# Interface edits in an antibody Fv against a bacterial EthD domain-containing protein

The starting design was an antibody Fv that sat across a helical stretch and the neighbouring strands of a bacterial EthD domain-containing protein. All structures and outcomes here were predicted computationally, and none was tested by experiment.

Target: MTIRVAVCYGQPDDPAAFDEHYERVHIPLASKVPGLTGYTYSKASSLDGSAPPYYSVASLFFPDAETLRAGLTSPEMAAAAGDVPNFATGGATLFTHEEVSVLDVG

Starting design: VH: QVQLQESGPGLVKPSQTLSLTCSFSGFSLSTYGTVVGWIRQPSGKGLEWLAHIWWDGYTAYNPSLKSRLTISKDTSKNQVSLKITSVTAADTAVYFCAHVDIALGALAYWGQGTLVTVSS VL: DIQMTQSTSSLSASVGDRVTITCRASQSIMNFLNWYQQKPGKAVKLLIYYASRLASGVPSRFSGSGSGTDYTLTISSLQQEDFATYFCQQLEPDSWTFGQGTKLEIK

Here is the predicted structure of the unmutated complex.
């Protein structure tokens, strides 16, 4: 079973600065969170070409509740969360959910 | 707007069971990663953590008090309850419930507290 | 369990003073340390998280620092509304550990 922690970043004041800090500083910090089975990030686009509701979406994946609990209360997660104000001038919205596989085509 | 509010009996006689309820709004215990806990403060003393309960029902208890504590949740009512058995004067305190903001890794949200006095 | 020690139980200072409150962990906690403020008759308020990050609405005269086992809360210019008790705290999955508190009295 896979649990996802999603981080949705709003439009930053300076997207190039966001991207540089995120890749250089934030990814190394967040990658150290114990128990991760995956970590992805992306930049959003709207299907109609308008401004998307979020600039970027990151996902941290955990295999179960025990591992999620340990990850959320780890010093490594606290370090990553503490770095967010250094680049996320458009804010960050955090939420969690279980991933339920509906179709797996490979 | 996260809010928490404690309710309790005010006065409890020695040897009885103290029951406390934390009612909250602005978040749900159905959300993965959510945790709510209880902390108490005797008059003029520091903060003593008692117990907490996670969204999945996993519980943790202060080892020095564990044999007397039971924490439980009612997710549909947005409530967390604490029972303390066999109370004595040492259990007289202000009781707080609190909630961790996982983005901060800290107890960002506290109730105002409820005074419980244990007296004959 | 990690123990949190605030060696000073009370301090007296004047408005405008620079005040430092200390907290020591029994082992390295990698900056995972929070500070709370409790004014008399008021609810507990988060002041600083992750050793140095100010919570929303906290005045810039408050700051936190430290590493390893030793951490400090600093008020750069004490105001009358800063009369309160200050607690450090460490979160673990199975335990929420507080320091004993430092009561700040304004002369």
């Amino acid at each position: 079973m896979t649990i996802r922690v999603a981080v949705c970043y709003g439009q930053p004041d300076d997207p190039a600065a966001f991207d540089e800090h995120y890749e250089r500083v934030h990814i190394p910090l967040a990658s150290k969170v114990p128990g991760l089975t995956g970590y992805t990030y992306s930049k959003a686009s709207s299907l109609d070409g308008s401004a998307p509701p979020y600039y970027s979406v990151a996902s941290l994946f955990f295999p179960d509740a025990e591992t999620l609990r340990a990850g959320l209360t780890s010093p490594e997660m606290a370090a990553a969360a503490g770095d967010v104000p250094n680049f996320a001038t458009g804010g960050a919205t955090l939420f969690t959910h279980e991933e339920v596989s509906v179709l797996d085509v490979g | 707007q996260v809010q928490l509010q404690e309710s309790g009996p005010g006065l409890v006689k020695p040897s009885q069971t103290l029951s406390l309820t934390c009612s909250f709004s602005g978040f749900s215990l159905s959300t993965y990663g959510t945790v709510v806990g209880w902390i108490r403060q005797p008059s003029g003393k520091g903060l003593e953590w008692l117990a907490h309960i996670w969204w999945d029902g996993y519980t943790a208890y202060n080892p020095s008090l564990k044999s007397r504590l039971t924490i439980s949740k009612d997710t549909s009512k947005n409530q967390v309850s604490l029972k303390i058995t066999s109370v004595t004067a040492a259990d007289t305190a202000v009781y707080f419930c609190a909630h961790v903001d996982i983005a901060l890794g800290a107890l960002a949200y506290w109730g105002q507290g409820t005074l419980v006095t244990v007296s004959s | 369990d990690i123990q949190m020690t605030q060696s000073t139980s009370s301090l007296s200072a004047s408005v405008g003073d620079r005040v430092t409150i200390t907290c020591r962990a029994s082992q390295s906690i990698m900056n995972f340390l929070n500070w709370y403020q409790q004014k008399p008759g008021k609810a507990v308020k988060l002041l600083i998280y992750y050793a140095s990050r100010l919570a929303s609405g906290v005045p810039s005269r408050f700051s936190g620092s430290g590493s390893g086992t030793d951490y400090t809360l600093t008020i750069s210019s004490l105001q009358q509304e800063d009369f309160a008790t200050y607690f450090c705290q460490q979160l673990e999955p199975d335990s929420w550990t507080f320091g004993q508190g430092t009561k700040l009295e304004i002369k």

H: and L: mark the binder's heavy and light chains, and unprefixed residues belong to the target. Numbering runs sequentially along each chain.

The heavy chain covered a largely nonpolar patch, with H:W55 against A65 and L68, H:I102 against L72 and L94, and H:Y32 reaching the strands. H:W54, H:D56 and H:Y58 surrounded R69, with H:D56 forming a salt bridge. The light chain lay mainly along T73 to G82. This design served as the first lead.

## 1. H:Y32->S

In CDR-H1, H:Y32 rested against I3, L68 and E98, with a hydrogen bond to E98 and a backbone hydrogen bond to T96. The serine variant ranked about level with the current lead and was not kept. Only the backbone bond remained, suggesting that the tyrosine side chain brought little net benefit.

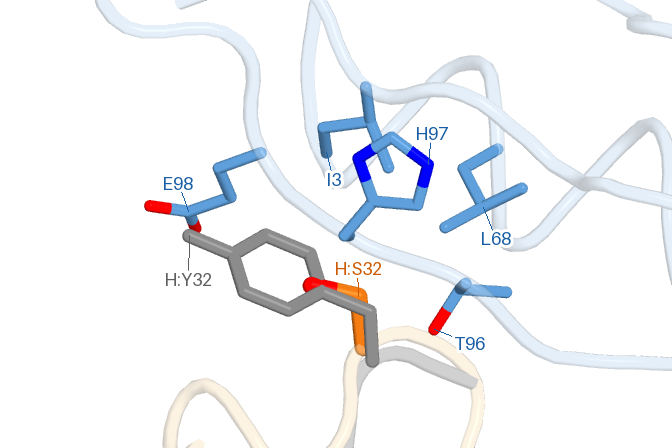
H:Y32->S near I3, L68, T96 and E98, with the old side chain gray, the new one orange and target residues blue. Only one of the repeated predictions is pictured each time, with dashes for its possible hydrogen bonds; the text follows the consensus of the predictions, so the two can differ.

## 2. L:Y49->F

This edit removed the hydroxyl from a framework tyrosine that grazed P85. The ranking hardly moved, and the current lead stayed. Phenylalanine made no lasting target contact, so the touch on P85 probably mattered little.

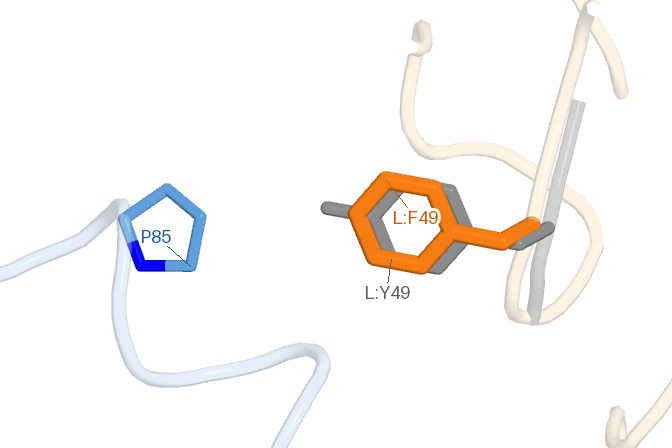
L:Y49->F beside target residue P85.

## 3. H:G33->I and H:D101->K

H:G33 in CDR-H1 lightly brushed L68 and L72, while H:D101 in CDR-H3 had no consistent target contact. Edited together, they gave a variant that ranked lower and was dropped. It could not be placed reliably on the target. Crowding by isoleucine or the charge reversal may have disturbed the loops, but the effects were not separated.

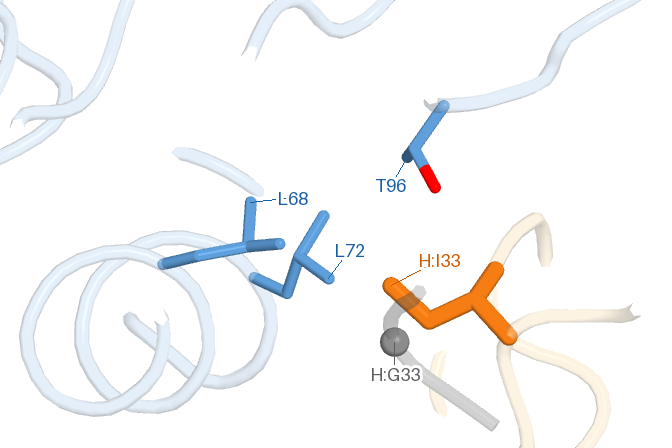
H:G33->I with L68, L72 and T96.

## 4. H:Y32->P

Proline replaced the tyrosine that contacted I3, L68, T96 and E98. This variant ranked higher and became the current lead. H:P32 kept the backbone hydrogen bond to T96 and fitted against I3, T96 and H97. Since serine had made no difference, the gain probably came from proline's compact fit on the strands or its stiffening of the loop.

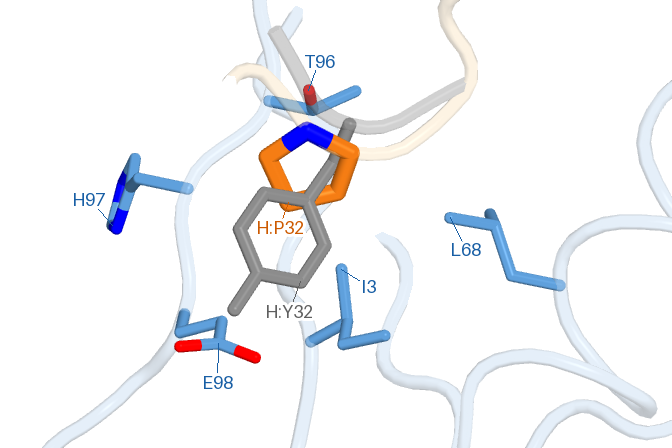
H:Y32->P among I3, L68, T96, H97 and E98.

## 5. H:Y58->R

H:Y58 in CDR-H2 lay against R69. With arginine there, the design ranked far lower, and tyrosine was retained. No dependable binding arrangement was predicted. A plausible cause was repulsion from R69, compounded by the loss of an aromatic surface for it to rest on.

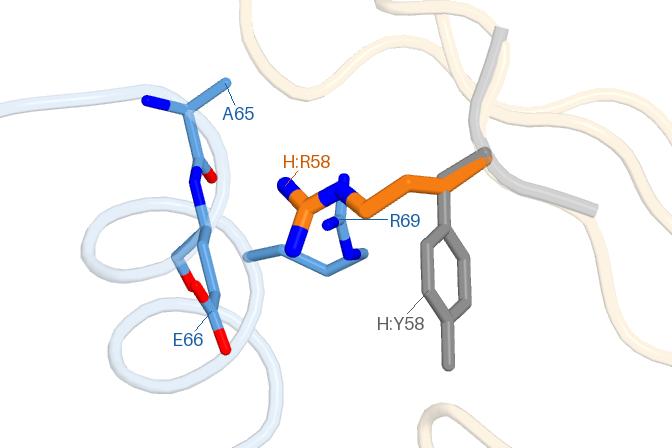
H:Y58->R laid onto the earlier design's pose, with A65, E66 and R69.

## 6. H:T31->S

The edit trimmed a methyl group from H:T31, a CDR-H1 residue in marginal contact with T96. The variant ranked essentially the same and was not adopted. Serine touched T96 just as lightly, and elsewhere L:P93 picked up contact with R69. The methyl group appeared dispensable.

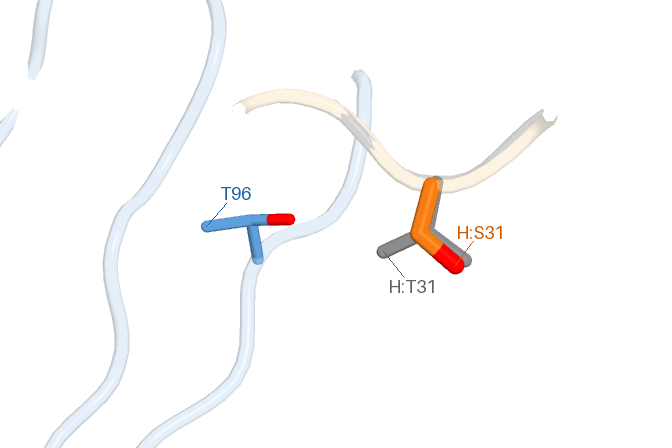
H:T31->S next to T96.

## 7. L:Y50->L

In the current lead, L:Y50 of CDR-L2 covered A78, A79 and G82. Leucine ranked lower, so tyrosine stayed. The new side chain reached only A78. Alanine and glycine leave a shallow surface on a helix, which a broad ring probably covered better than a branched side chain could.

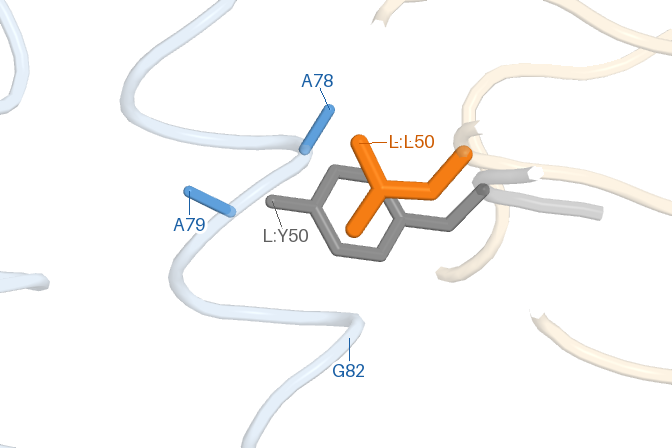
L:Y50->L facing A78, A79 and G82.

## 8. H:P32->Y and H:G33->I

H:P32 sat against I3, T96 and H97 and shared a backbone hydrogen bond with T96, while H:G33 skimmed L68 and L72. The double edit ranked far lower and was discarded. Its position on the target was uncertain. Restoring tyrosine alone would only have undone the gain of variant 4, so isoleucine probably added a cost, perhaps for lack of room.

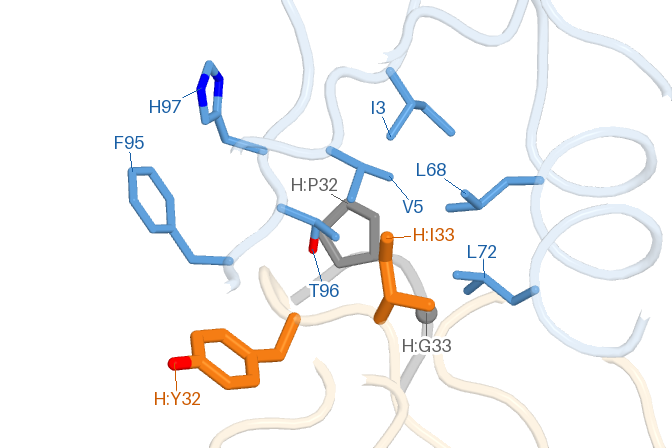
H:P32->Y and H:G33->I laid onto the earlier design's pose, near I3, L68, L72, T96 and H97.

## 9. H:Y58->D

An acidic side chain took the place of the ring lying against R69. The result ranked lower, leaving the current lead unchanged. Aspartate kept contact with R69 and formed a salt bridge to it. That pairing apparently did not make up for the ring, perhaps because H:D56 already supplied a negative charge nearby.

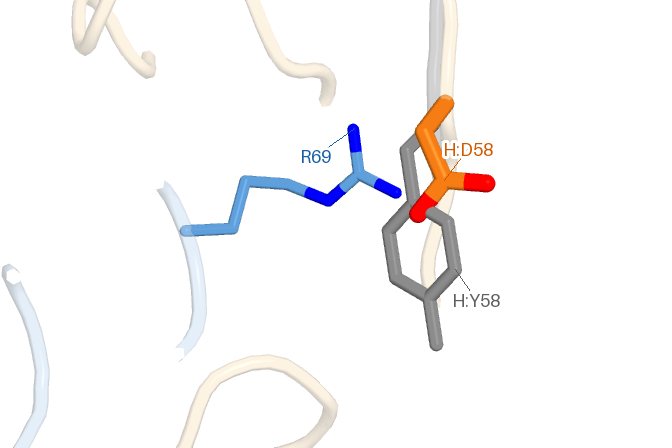
H:Y58->D beside R69.

## 10. H:W55->G and L:F32->M

H:W55 in CDR-H2 leaned on A65 and L68, and L:F32 in CDR-L1 on T73 and A78. Replacing both aromatics ranked lower, and neither edit was kept. Glycine had no stable contact, methionine met S74, P75 and A78, and H:P32 lost contact with H97. Uncovering the nonpolar patch under the tryptophan was a likely cost, although either edit could have contributed.

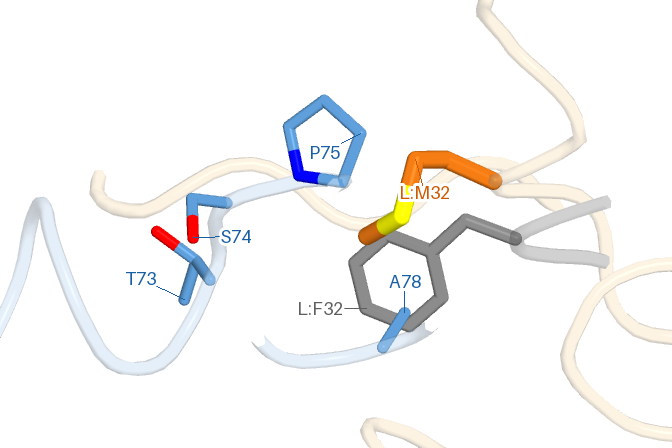
L:F32->M with T73, S74, P75 and A78.

## 11. L:R53->N

L:R53 in CDR-L2 touched G82 and P85 and hydrogen-bonded to N86 and the G82 backbone. Asparagine ranked higher and was carried forward. It retained only the bond to the G82 backbone, so the contacts alone did not explain the gain. A shorter, neutral side chain may have made that bond at a smaller cost in flexibility.

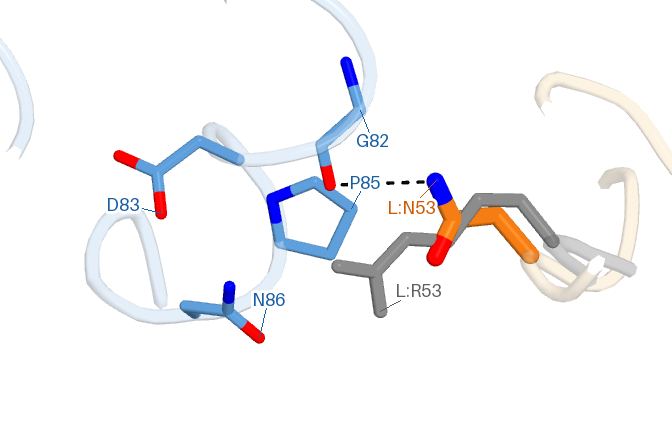
L:R53->N near G82, D83, P85 and N86.

## 12. L:P93->E

L:P93 in CDR-L3 rested on T73. The glutamate variant ranked higher and took over as the current lead. L:E93 contacted both T73 and R69, forming a salt bridge with the latter. Elsewhere, H:W55 gained contact with R69 and L:L91 with T73. The complementary charge may have helped, as may freeing the loop from proline's constraint.

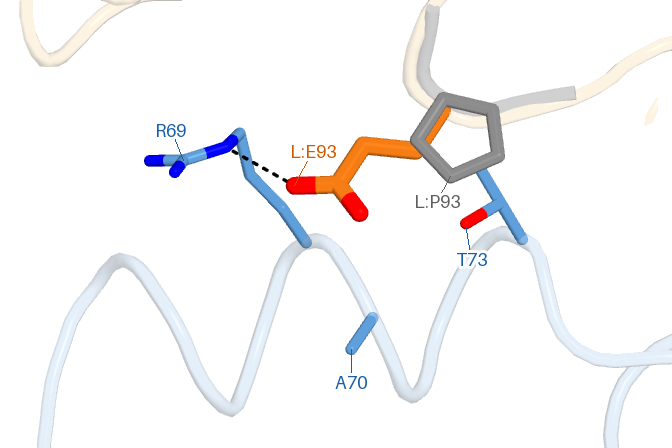
L:P93->E with R69, A70 and T73.

## 13. H:V35->R and H:L104->I

Neither H:V35 in CDR-H1 nor H:L104 in CDR-H3 was in sustained contact with the target. The pair of edits ranked higher, and both entered the current lead. H:R35 just reached L72 and T73, and H:I104 grazed A81.

Contacts also formed between H:W54 and L72, L:E92 and P75, and L:D94 and T73. Meanwhile, L:L91 left T73, and L:E93 lost its contact and salt bridge with R69. The gain may have reflected this wider resettling, and could not be assigned to either edit alone.

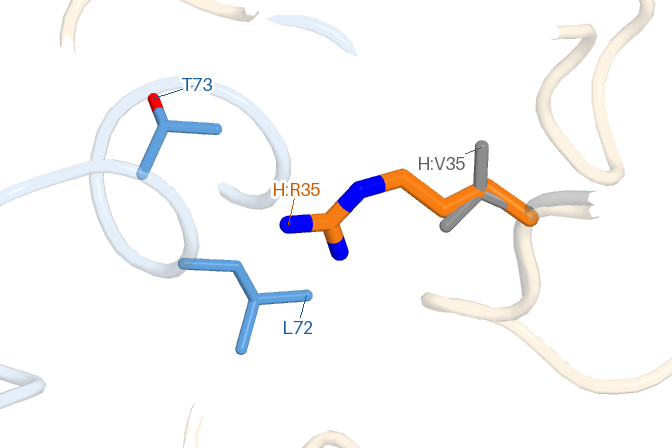
H:V35->R near L72 and T73.

## 14. H:Y58->D

Aspartate was tried again in the updated lead, where H:Y58 still lay against R69. This time the variant ranked far lower, and it was set aside. H:D58 again touched R69 and formed a salt bridge. With both acidic and basic replacements ranking lower, the position seemed to favor a neutral aromatic ring.

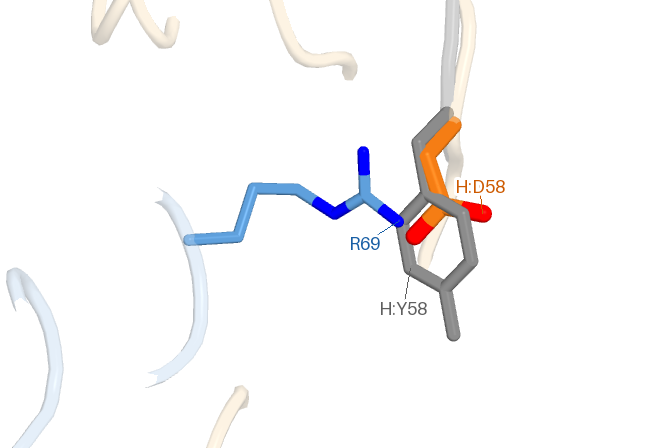
H:Y58->D shown with R69.

## 15. L:I29->W and L:E93->N

L:I29 in CDR-L1 made slight contact with P75, as L:E93 did with T73. The combination ranked lower and was not carried forward. Neither new residue held a target contact, while H:I102 lost L72 and L:E92 lost P75. The bulky tryptophan or the removed charge may have shifted the interface, but their roles remained unresolved.

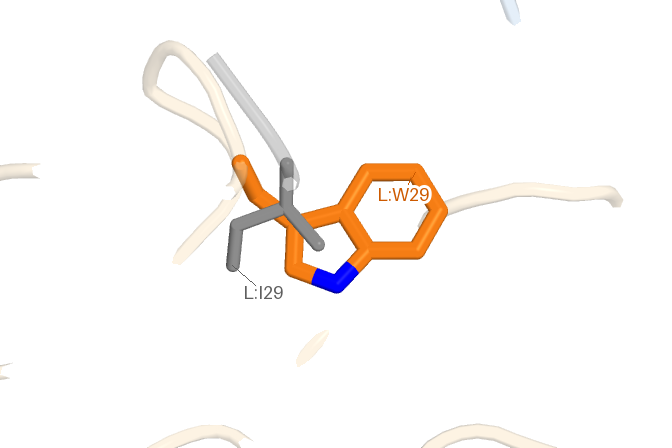
L:I29->W, with no target residue close enough to be drawn.

## Final design

Variant 13 was the best overall and ranked far higher than the start. It carried H:Y32->P, H:V35->R, H:L104->I, L:R53->N and L:P93->E, and its interface was predicted with confidence.

Final sequence: VH: QVQLQESGPGLVKPSQTLSLTCSFSGFSLSTPGTRVGWIRQPSGKGLEWLAHIWWDGYTAYNPSLKSRLTISKDTSKNQVSLKITSVTAADTAVYFCAHVDIAIGALAYWGQGTLVTVSS VL: DIQMTQSTSSLSASVGDRVTITCRASQSIMNFLNWYQQKPGKAVKLLIYYASNLASGVPSRFSGSGSGTDYTLTISSLQQEDFATYFCQQLEEDSWTFGQGTKLEIK

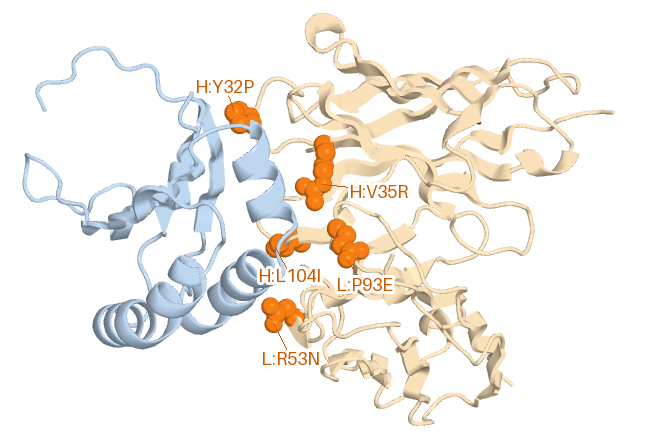
The whole final complex, with the target pale blue, the binder pale orange and side chains that differ from the start as orange spheres.

## What the predictions favored

At the target's strands, the predictions favored proline at H:32, fitted against I3, T96 and H97 with a backbone hydrogen bond to T96. From A65 to T73, the interface rested on the aromatics H:W54, H:W55 and H:Y58, with acidic H:D56 paired to R69. Nonpolar H:I102 and H:A103 covered L94. H:R35 and H:I104 were supported only as a pair.

Further along the target, L:M30 met P75, L:F32 met S74 and A78, and the ring of L:Y50 covered the shallow A78, A79 and G82 surface. A short polar residue at L:53 was preferred for bonding to the G82 backbone. In CDR-L3, acidic L:E92 and L:D94 touched P75 and T73, and glutamate was favored over proline at L:93, although its salt bridge did not persist.

The predictions argued against charged residues at H:58, even one that formed a salt bridge, and against leucine at L:50. Evidence from paired edits also weighed against bulk at H:33, against removing the rings at H:55 and L:32 together, and against combining L:W29 with L:N93.